Redesigning a Minibinder for an FMN-Binding Protein

The binder covers a surface of helices, strands and loops on an FMN-binding protein from Traorella, where charged, polar and nonpolar side chains lie close together. All structures here are computed models of the complex, and all outcomes are predictions drawn from them, not measurements.

Target sequence: MKKLSALLLALALVGCSSNTAETKSASIEYPLESGEKILVDVELDGEGLISKISIDETYKDKDGNETTKKEMKEDYGMSAIGKVEWYKQIESLEQNLVGTDGSFEVDDEGHATDEDILAGCTISLTDIEKAVEEAVAEAK

Starting binder, 73 residues: GEEEEDDDDDDDEEKILKAIEKIIKMKEDFKEEAKKGKATDQQVKSFKSIFRDYERDADNPLIKLLLKQLLEQ

Structure prediction before any mutation:
Amino acid sequence: MKKLSALLLALALVGCSSNTAETKSASIEYPLESGEKILVDVELDGEGLISKISIDETYKDKDGNETTKKEMKEDYGMSAIGKVEWYKQIESLEQNLVGTDGSFEVDDEGHATDEDILAGCTISLTDIEKAVEEAVAEAK
Amino acid sequence: GEEEEDDDDDDDEEKILKAIEKIIKMKEDFKEEAKKGKATDQQVKSFKSIFRDYERDADNPLIKLLLKQLLEQ
Repeated sequence: MKKLSALLLALALVGCSSNTAETKSASIEYPLESGEKILVDVELDGEGLISKISIDETYKDKDGNETTKKEMKEDYGMSAIGKVEWYKQIESLEQNLVGTDGSFEVDDEGHATDEDILAGCTISLTDIEKAVEEAVAEAK
Repeated sequence: GEEEEDDDDDDDEEKILKAIEKIIKMKEDFKEEAKKGKATDQQVKSFKSIFRDYERDADNPLIKLLLKQLLEQ
């Protein structure tokens, strides 16, 4: 009689262990041939999908100060080639990556093949795609 | 005789000319900083990387040609 109560408590303790869903994150620097780096900060939800992502690229301004393409905003100057500014294109990409596993296809010139991505981001994404892939893998 | 409406060409041409002027100014500003002895190898690489990105992403073949020529200097 007495060991039945102890056995039920032991089974209940093992069976009642709860797992808390973990939010996983990573911050990586992906080096470029120029010597600059792509910066990716990512958070994944409990199912491994992106809940937050931030993508940037380092740059040295004309005075030699460290900055980034997002900080430069219009001063980076995509308007010089008739394109939407780099920071706006990257914000559009970030929004499209939320809720995904972070993978997307690029063509031989590095342009995304996904029409929703292309609608807001027409720059070459070859290195960014690799940097995002690395960040997601690191966060898992 | 006959004339054609090409108002779109005027807007596009103005945008192309402004793009060319901005690109040339960016190159000239960088050259002035380099003459003052301030450009590091890293800054030269960063500047060239930006123009390489512009050349890759530009749609207009005249802008692409300009960027290729500026990169060779």

Each step alters the incumbent, the best design so far, and is compared with it. Changed residues belong to the binder, and the partners they contact belong to the target.

1. All told, the Ile50→Tyr variant is predicted to bind more weakly. Position 50 lies in the binder's second helix. Neither design can be placed on the target with confidence, so contacts cannot explain the loss. The starting design stays.

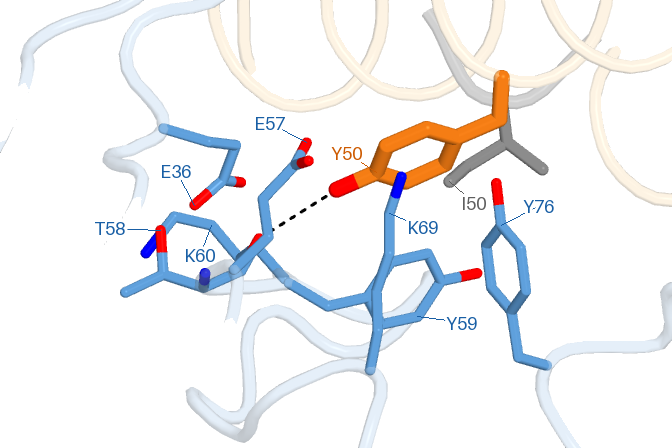
Ile50→Tyr near target Tyr59 and Tyr76, with the old side chain gray, the new one orange and target residues blue. Dashes in these pictures mark polar contacts in a single prediction; the discussion ignores those that don't recur across predictions.

2. For Ile50→Val, the predicted difference in binding is negligible. The smaller branched side chain packs against target Tyr59 and Tyr76, although the unplaced incumbent offers no contacts for comparison. The change is not kept.

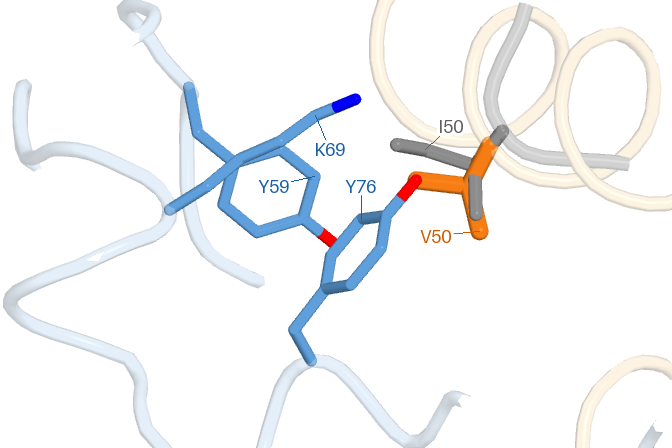
Ile50→Val with target Tyr59, Lys69 and Tyr76.

3. Ala19→Ser seems, in the model, to enhance affinity. The complex now has a well-defined pose, in which this first-helix serine hydrogen-bonds to the backbone of target Ala80. Alanine's methyl group cannot do this, so the hydroxyl may help locate the helix. This becomes the incumbent.

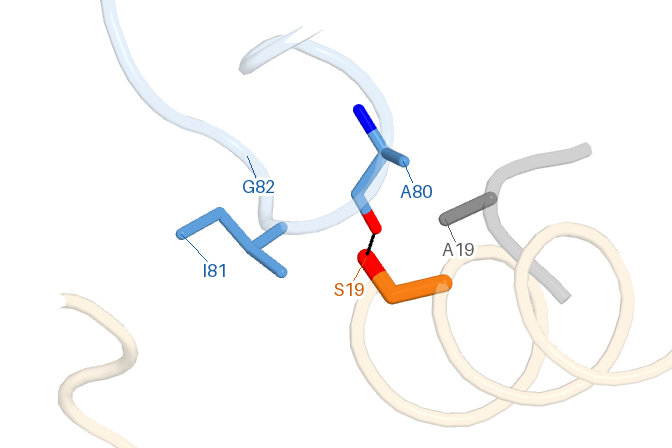
Ala19→Ser beside target Ala80, Ile81 and Gly82.

4. The Asp53→Leu/Asp57→Phe/Asp59→Gln mutant looks like a large setback for predicted binding. In the second helix, Asp53 pairs with target Lys69 and hydrogen-bonds to Tyr76, despite a like charge nearby at Glu57. Binder Asp57 meets target Ile123 and the Ser124 backbone, while Asp59, in the following loop, pairs with Lys83. The variant has no reliable pose, plausibly because the uncharged replacements cannot form salt bridges. It is discarded.

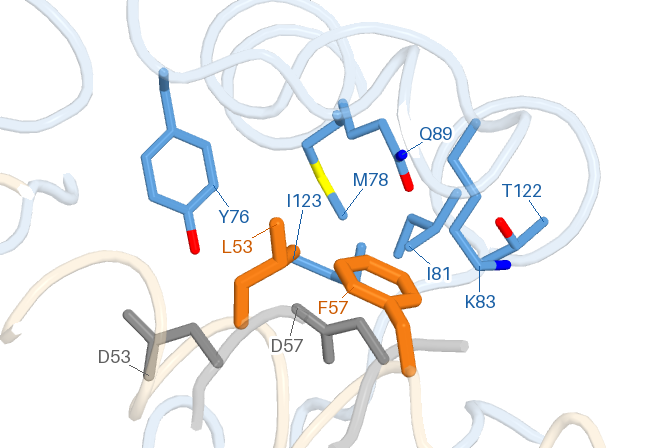
Asp53→Leu/Asp57→Phe overlaid near target Tyr76, Lys83 and Ile123.

5. Ile50→Val, now alongside Ser19, is predicted to be about neutral for binding. Both side chains pack against target Tyr59 and Tyr76, suggesting that the extra carbon is dispensable, and gains elsewhere come with losses. Isoleucine stays.

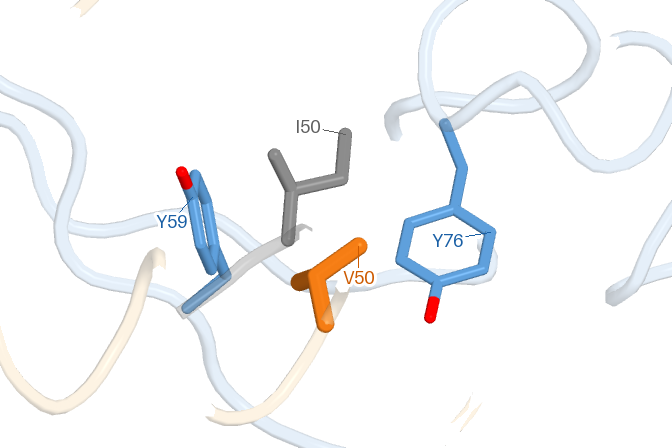
Ile50→Val with target Tyr59 and Tyr76.

6. With Lys22→Tyr/Gln42→Ser/Tyr54→Lys/Asp59→Lys, predicted affinity is severely compromised. In the incumbent, first-helix Lys22 touches target Ser79 and Ala80. From the second helix, Gln42 rests on Lys60, and Tyr54 covers Tyr76, Gly77, Ala80 and Ile81. The rejected variant has no dependable pose. Putting charge on that largely nonpolar patch and turning the partner of Lys83 positive are both plausible causes.

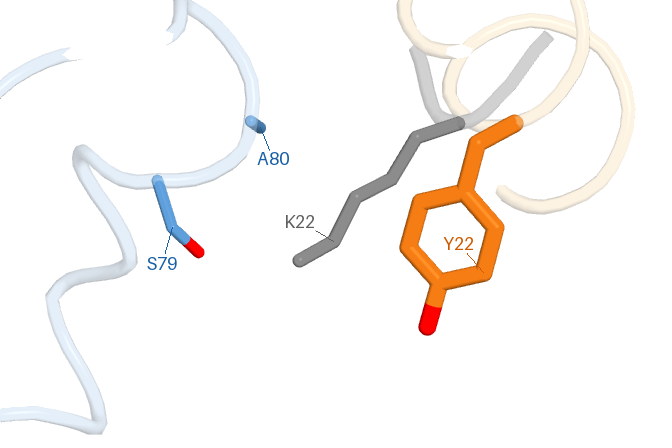
Lys22→Tyr overlaid near target Ser79 and Ala80.

7. All told, the Arg56→His variant is expected to bind more strongly. This second-helix residue gives up a salt bridge with target Asp127, keeps its packing on Ser124 and bonds to His111 through its own backbone. Farther away, binder Gln42 gains a bond to Glu36, and Gln43 engages Lys60 and Asp61. The more compact side chain may let the whole helix seat better, and it is kept.

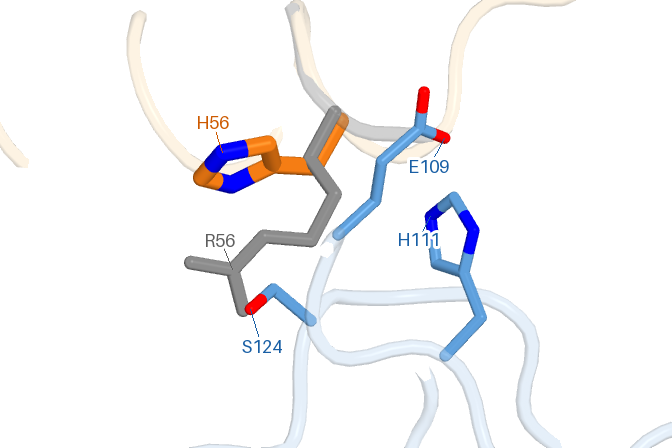
Arg56→His overlaid near target Glu109, His111 and Ser124.

8. For Ala39→Leu/Lys45→Ala/Ile50→Val/Tyr54→Met, the predicted result is an increase in binding. Loop position 39 has no persistent partner before or after, and second-helix position 45 still touches target Ser34. Val50 leaves Tyr59 but packs on Tyr76 and bonds to it through the binder backbone. Met54 gives up tyrosine's hydrogen bonds and lies against Met78 and Ile81, a reasonable setting for a flexible nonpolar chain. No single change can claim the gain, and all four carry forward.

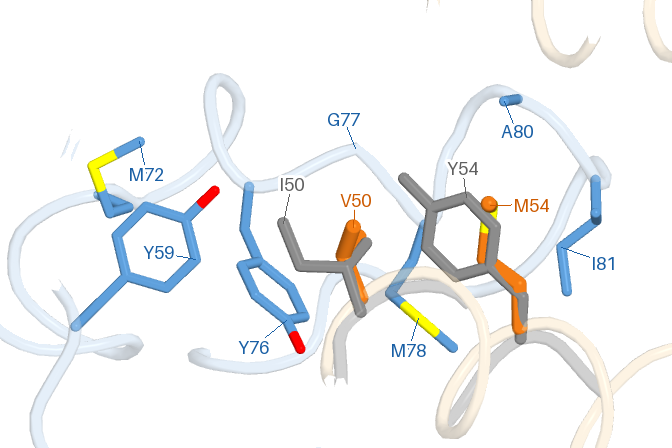
Tyr54→Met/Ile50→Val with target Tyr76, Met78 and Ile81.

9. Lys22→Ala/Arg52→Trp/Met54→Asn/Ile63→Val seems to diminish modeled affinity sharply, and the incumbent stands. Lys22 rests on target Ala80, whereas second-helix Arg52 only grazes Ser34 and Glu36, and third-helix Ile63 only brushes Ile81. The variant cannot be placed reliably. Polar asparagine is probably a poor substitute for methionine against Met78 and Ile81, though the other changes may contribute.

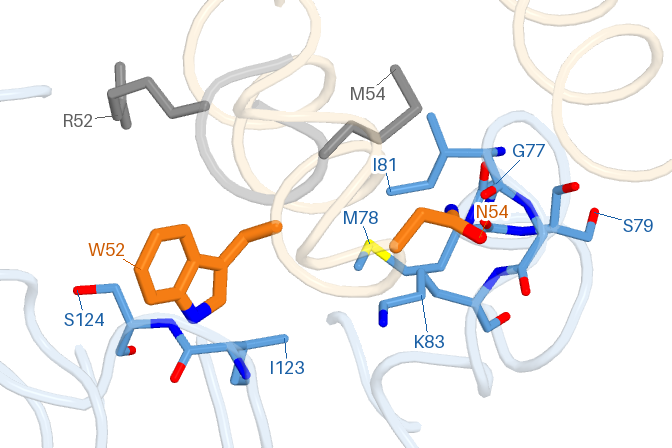
Met54→Asn/Arg52→Trp overlaid near target Met78, Ile81 and Ser124.

10. The Gln43→Met/Ala45→Ile/Ser49→Arg/Asp53→Met mutant looks, by prediction, like a major loss and is set aside. Along the second helix, Gln43 bonds to the backbone of target Asp61 and Lys62, Ala45 touches Ser34, Ser49 bonds to Glu36, and Asp53 engages Lys69, Tyr76 and Trp86. No convincing pose remains. Methionine is ill equipped for those polar contacts, and the larger residues at 45 and 49 may crowd the surface.

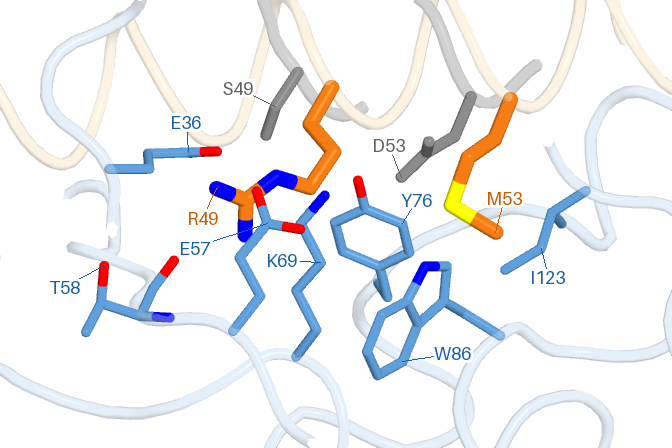
Ser49→Arg/Asp53→Met overlaid near target Glu36, Lys69, Tyr76 and Trp86.

11. Lys22→Arg/Ile23→Leu/Asp57→Pro is predicted to be highly unfavorable for binding and is dropped. The first-helix changes are conservative, at modest contacts with target Ala80 and Ile81. Asp57, however, now nestles among Met78, Lys83, Thr122 and Ile123, bonding to Gln89 and Thr122. Proline cannot supply those side-chain bonds and tends to distort helices, which may explain why the pose becomes uncertain.

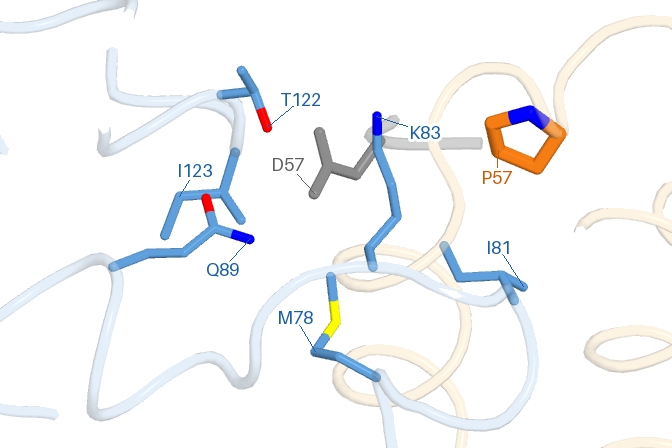
Asp57→Pro overlaid near target Gln89, Thr122 and Ile123.

12. With Gln43→Glu, predicted affinity is compromised. Glutamate still packs on target Lys60 but loses Gly64 and the bonds to the Asp61 and Lys62 backbone. The side chains are similar in shape, so the likely cause is the loss of a hydrogen-bond donor, or added negative charge near target Asp61 and Asp63. Glutamine stays.

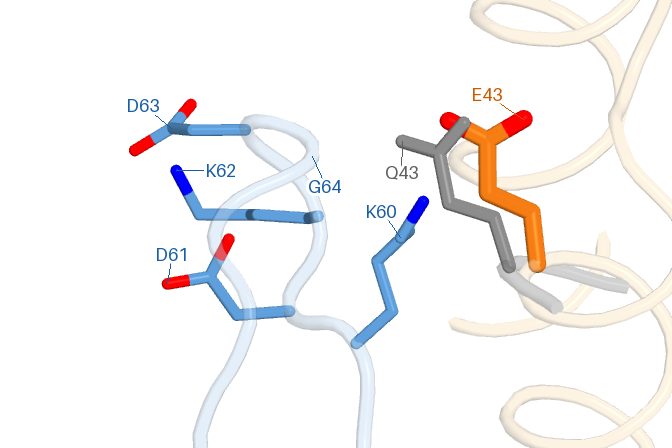
Gln43→Glu beside target Lys60 through Gly64.

13. All told, the Gln42→Glu/Arg52→Thr/Asp53→His variant is predicted to bind far more weakly, and its placement is uncertain. Gln42 only rests on target Lys60, and Arg52 is peripheral. Suspicion falls on position 53, where histidine is polar but lacks the negative charge that complements Lys69. The incumbent remains.

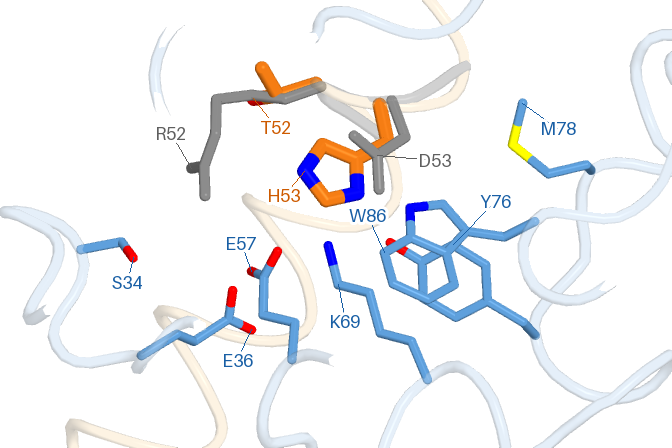
Asp53→His/Arg52→Thr overlaid near target Glu36, Lys69, Tyr76 and Trp86.

14. For Ser19→Ala/Lys22→Glu/Gln43→Ser/Asp59→Glu, the predicted difference in binding is negligible. Ala19 loses the bond to target Ala80, but Glu22 still packs there, Ser43 retains the bond to the Asp61 backbone, and Glu59 preserves the Lys83 salt bridge. New packing by binder Ile23 on Ile81 and Val50 on Tyr59 may offset the losses. The serine at 19 thus appears dispensable in this setting, but the variant is not adopted.

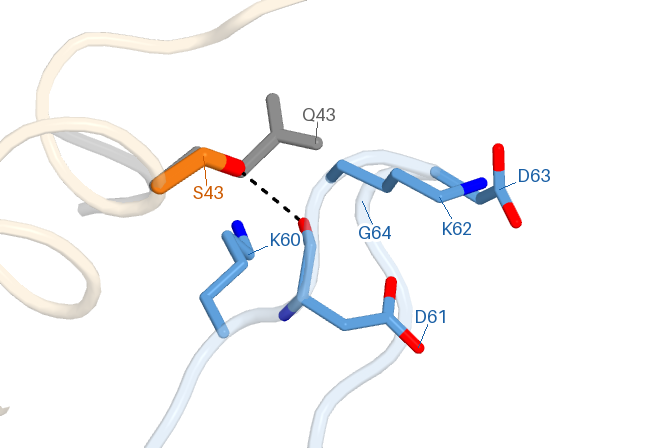
Gln43→Ser beside target Lys60 through Gly64.

15. Glu2→Asn/Glu55→Tyr/Glu72→Ala seems to enhance computed affinity and becomes the incumbent. These positions, in the opening loop, second helix and third helix, make no lasting target contact before or after, so direct contacts do not explain the gain. Elsewhere, binder Ser49 adds a bond to Tyr76, Asp53 reaches Met78, and His56 trades Glu109 for His111. Reduced negative charge may help against this acidic target.

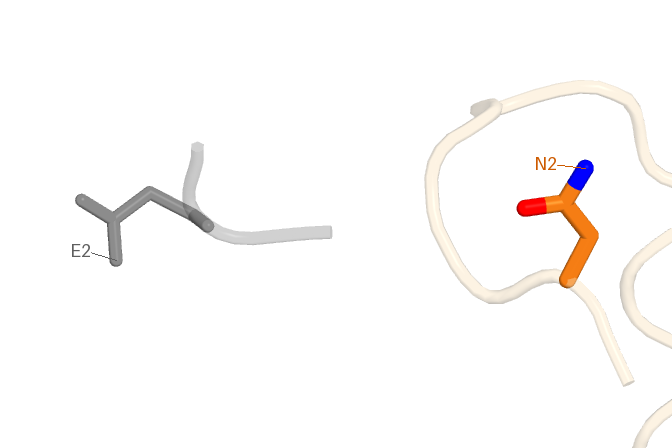
Glu2→Asn in an overlay, with no target residue near enough to draw.

16. The Lys22→Arg/Val50→Ala/Asp57→Gln mutant looks like a steep decline in predicted binding and is rejected. Arg22 adds a bond to the target Ser79 backbone, but Ala50 loses Gly77 and its backbone bond to Tyr76. Gln57 keeps the bonds to Gln89 and Thr122 yet loses contact with Lys83. Hydrogen bonds alone apparently cannot make up for thinner packing or the missing charge.

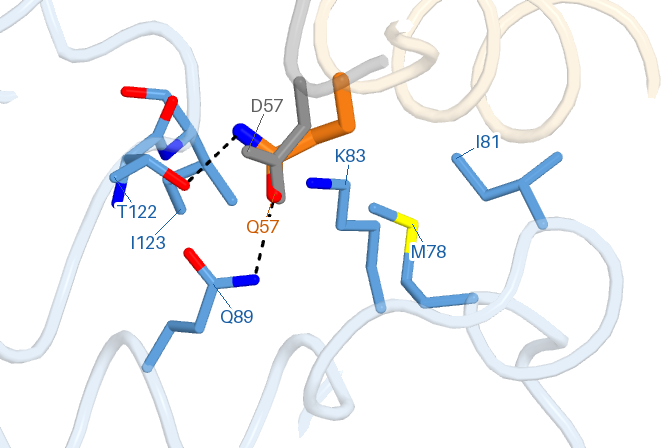
Asp57→Gln with target Lys83, Gln89 and Thr122.

17. Gln43→Arg/Ser46→Asp/Val50→Ala is predicted to be strongly unfavorable for binding, leaving no trustworthy pose. Second-helix Ser46 fits against target Tyr59 and Lys60, bonding to Glu36 and the Lys60 backbone. Aspartate there would probably repel Glu36, while arginine could disturb the backbone bonds of Gln43 and alanine offers Tyr76 less surface. None is kept.

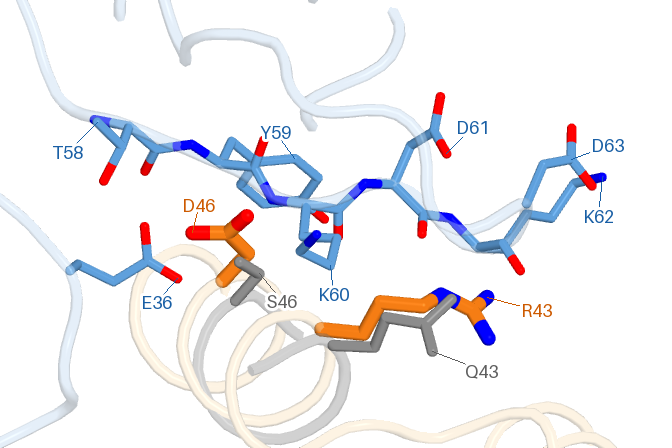
Gln43→Arg/Ser46→Asp overlaid near target Glu36, Lys60 and Asp61.

18. With Ser46→Asp/Val50→Phe/Asp57→Glu, predicted affinity is heavily compromised. Asp46 loses serine's bonds and merely skims target Lys60 and Asp61. Phe50 still packs on Tyr76 and Gly77, but binder Ser49 loses its bonds to Tyr76. Glu57 bonds to Lys83 and Ser124 in place of Gln89 and Thr122, suggesting that length matters as well as charge. The incumbent holds.

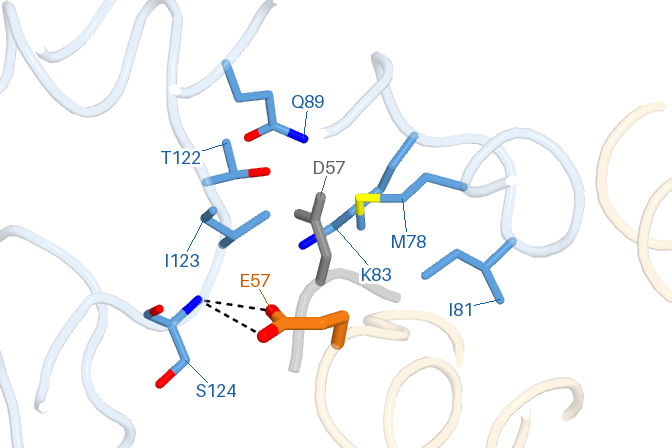
Asp57→Glu with target Lys83, Gln89, Thr122 and Ser124.

19. All told, the Ser46→Leu/Asp53→Val/Met54→Ile variant is expected to bind much more weakly and is discarded. Nonpolar side chains replace the groups that bond to target Glu36, Lys69 and Trp86, and a branched residue replaces the flexible one against Met78 and Ile81. The pose is unresolved, plausibly because those polar partners go unsatisfied.

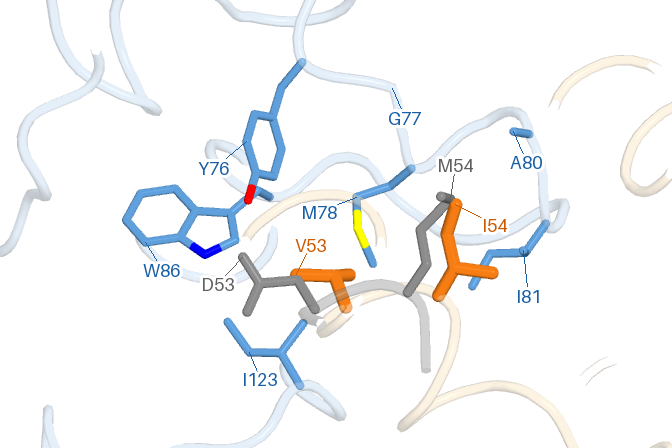
Asp53→Val/Met54→Ile overlaid near target Tyr76, Met78, Ile81 and Trp86.

The best design comes from step 15 and includes the changes from steps 3, 7 and 8. It has a confidently modeled interface and is predicted to bind far better than the start.

Final binder: GNEEEDDDDDDDEEKILKSIEKIIKMKEDFKEEAKKGKLTDQQVASFKSVFRDMYHDADNPLIKLLLKQLLAQ

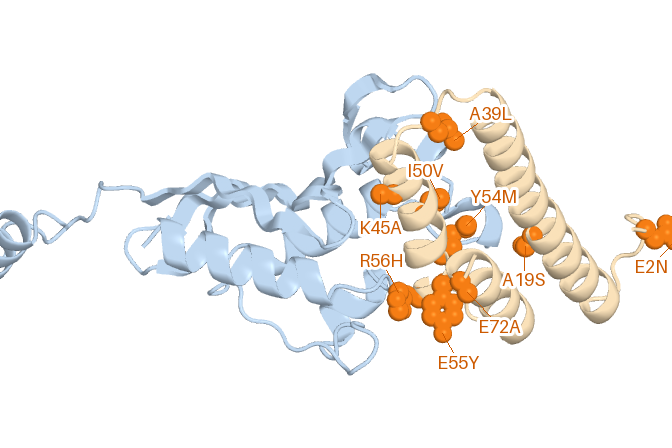
The final complex, with the target pale blue, the binder pale orange and side chains that differ from the start as orange spheres.

The predictions favor an interface carried by the binder's second helix. They favor Asp53 facing target Lys69, Tyr76 and Trp86, Asp57 facing Gln89 and Thr122, and an acid at 59 for Lys83. Small hydroxyl side chains suit 46 and 49 near target Glu36, and a neutral hydrogen-bond donor suits 43. Valine or isoleucine fits 50 against Tyr76, methionine fits 54 against Met78 and Ile81, and histidine is preferred to arginine at 56. On the first helix, Ser19 helps early but later appears replaceable.

The models discourage acids at 43 and 46, aromatics or alanine at 50, lysine or asparagine at 54, and replacing Asp53 or Asp57. Most of these preferences are inferred from changes made together, so they speak more firmly about the combinations than about any one residue.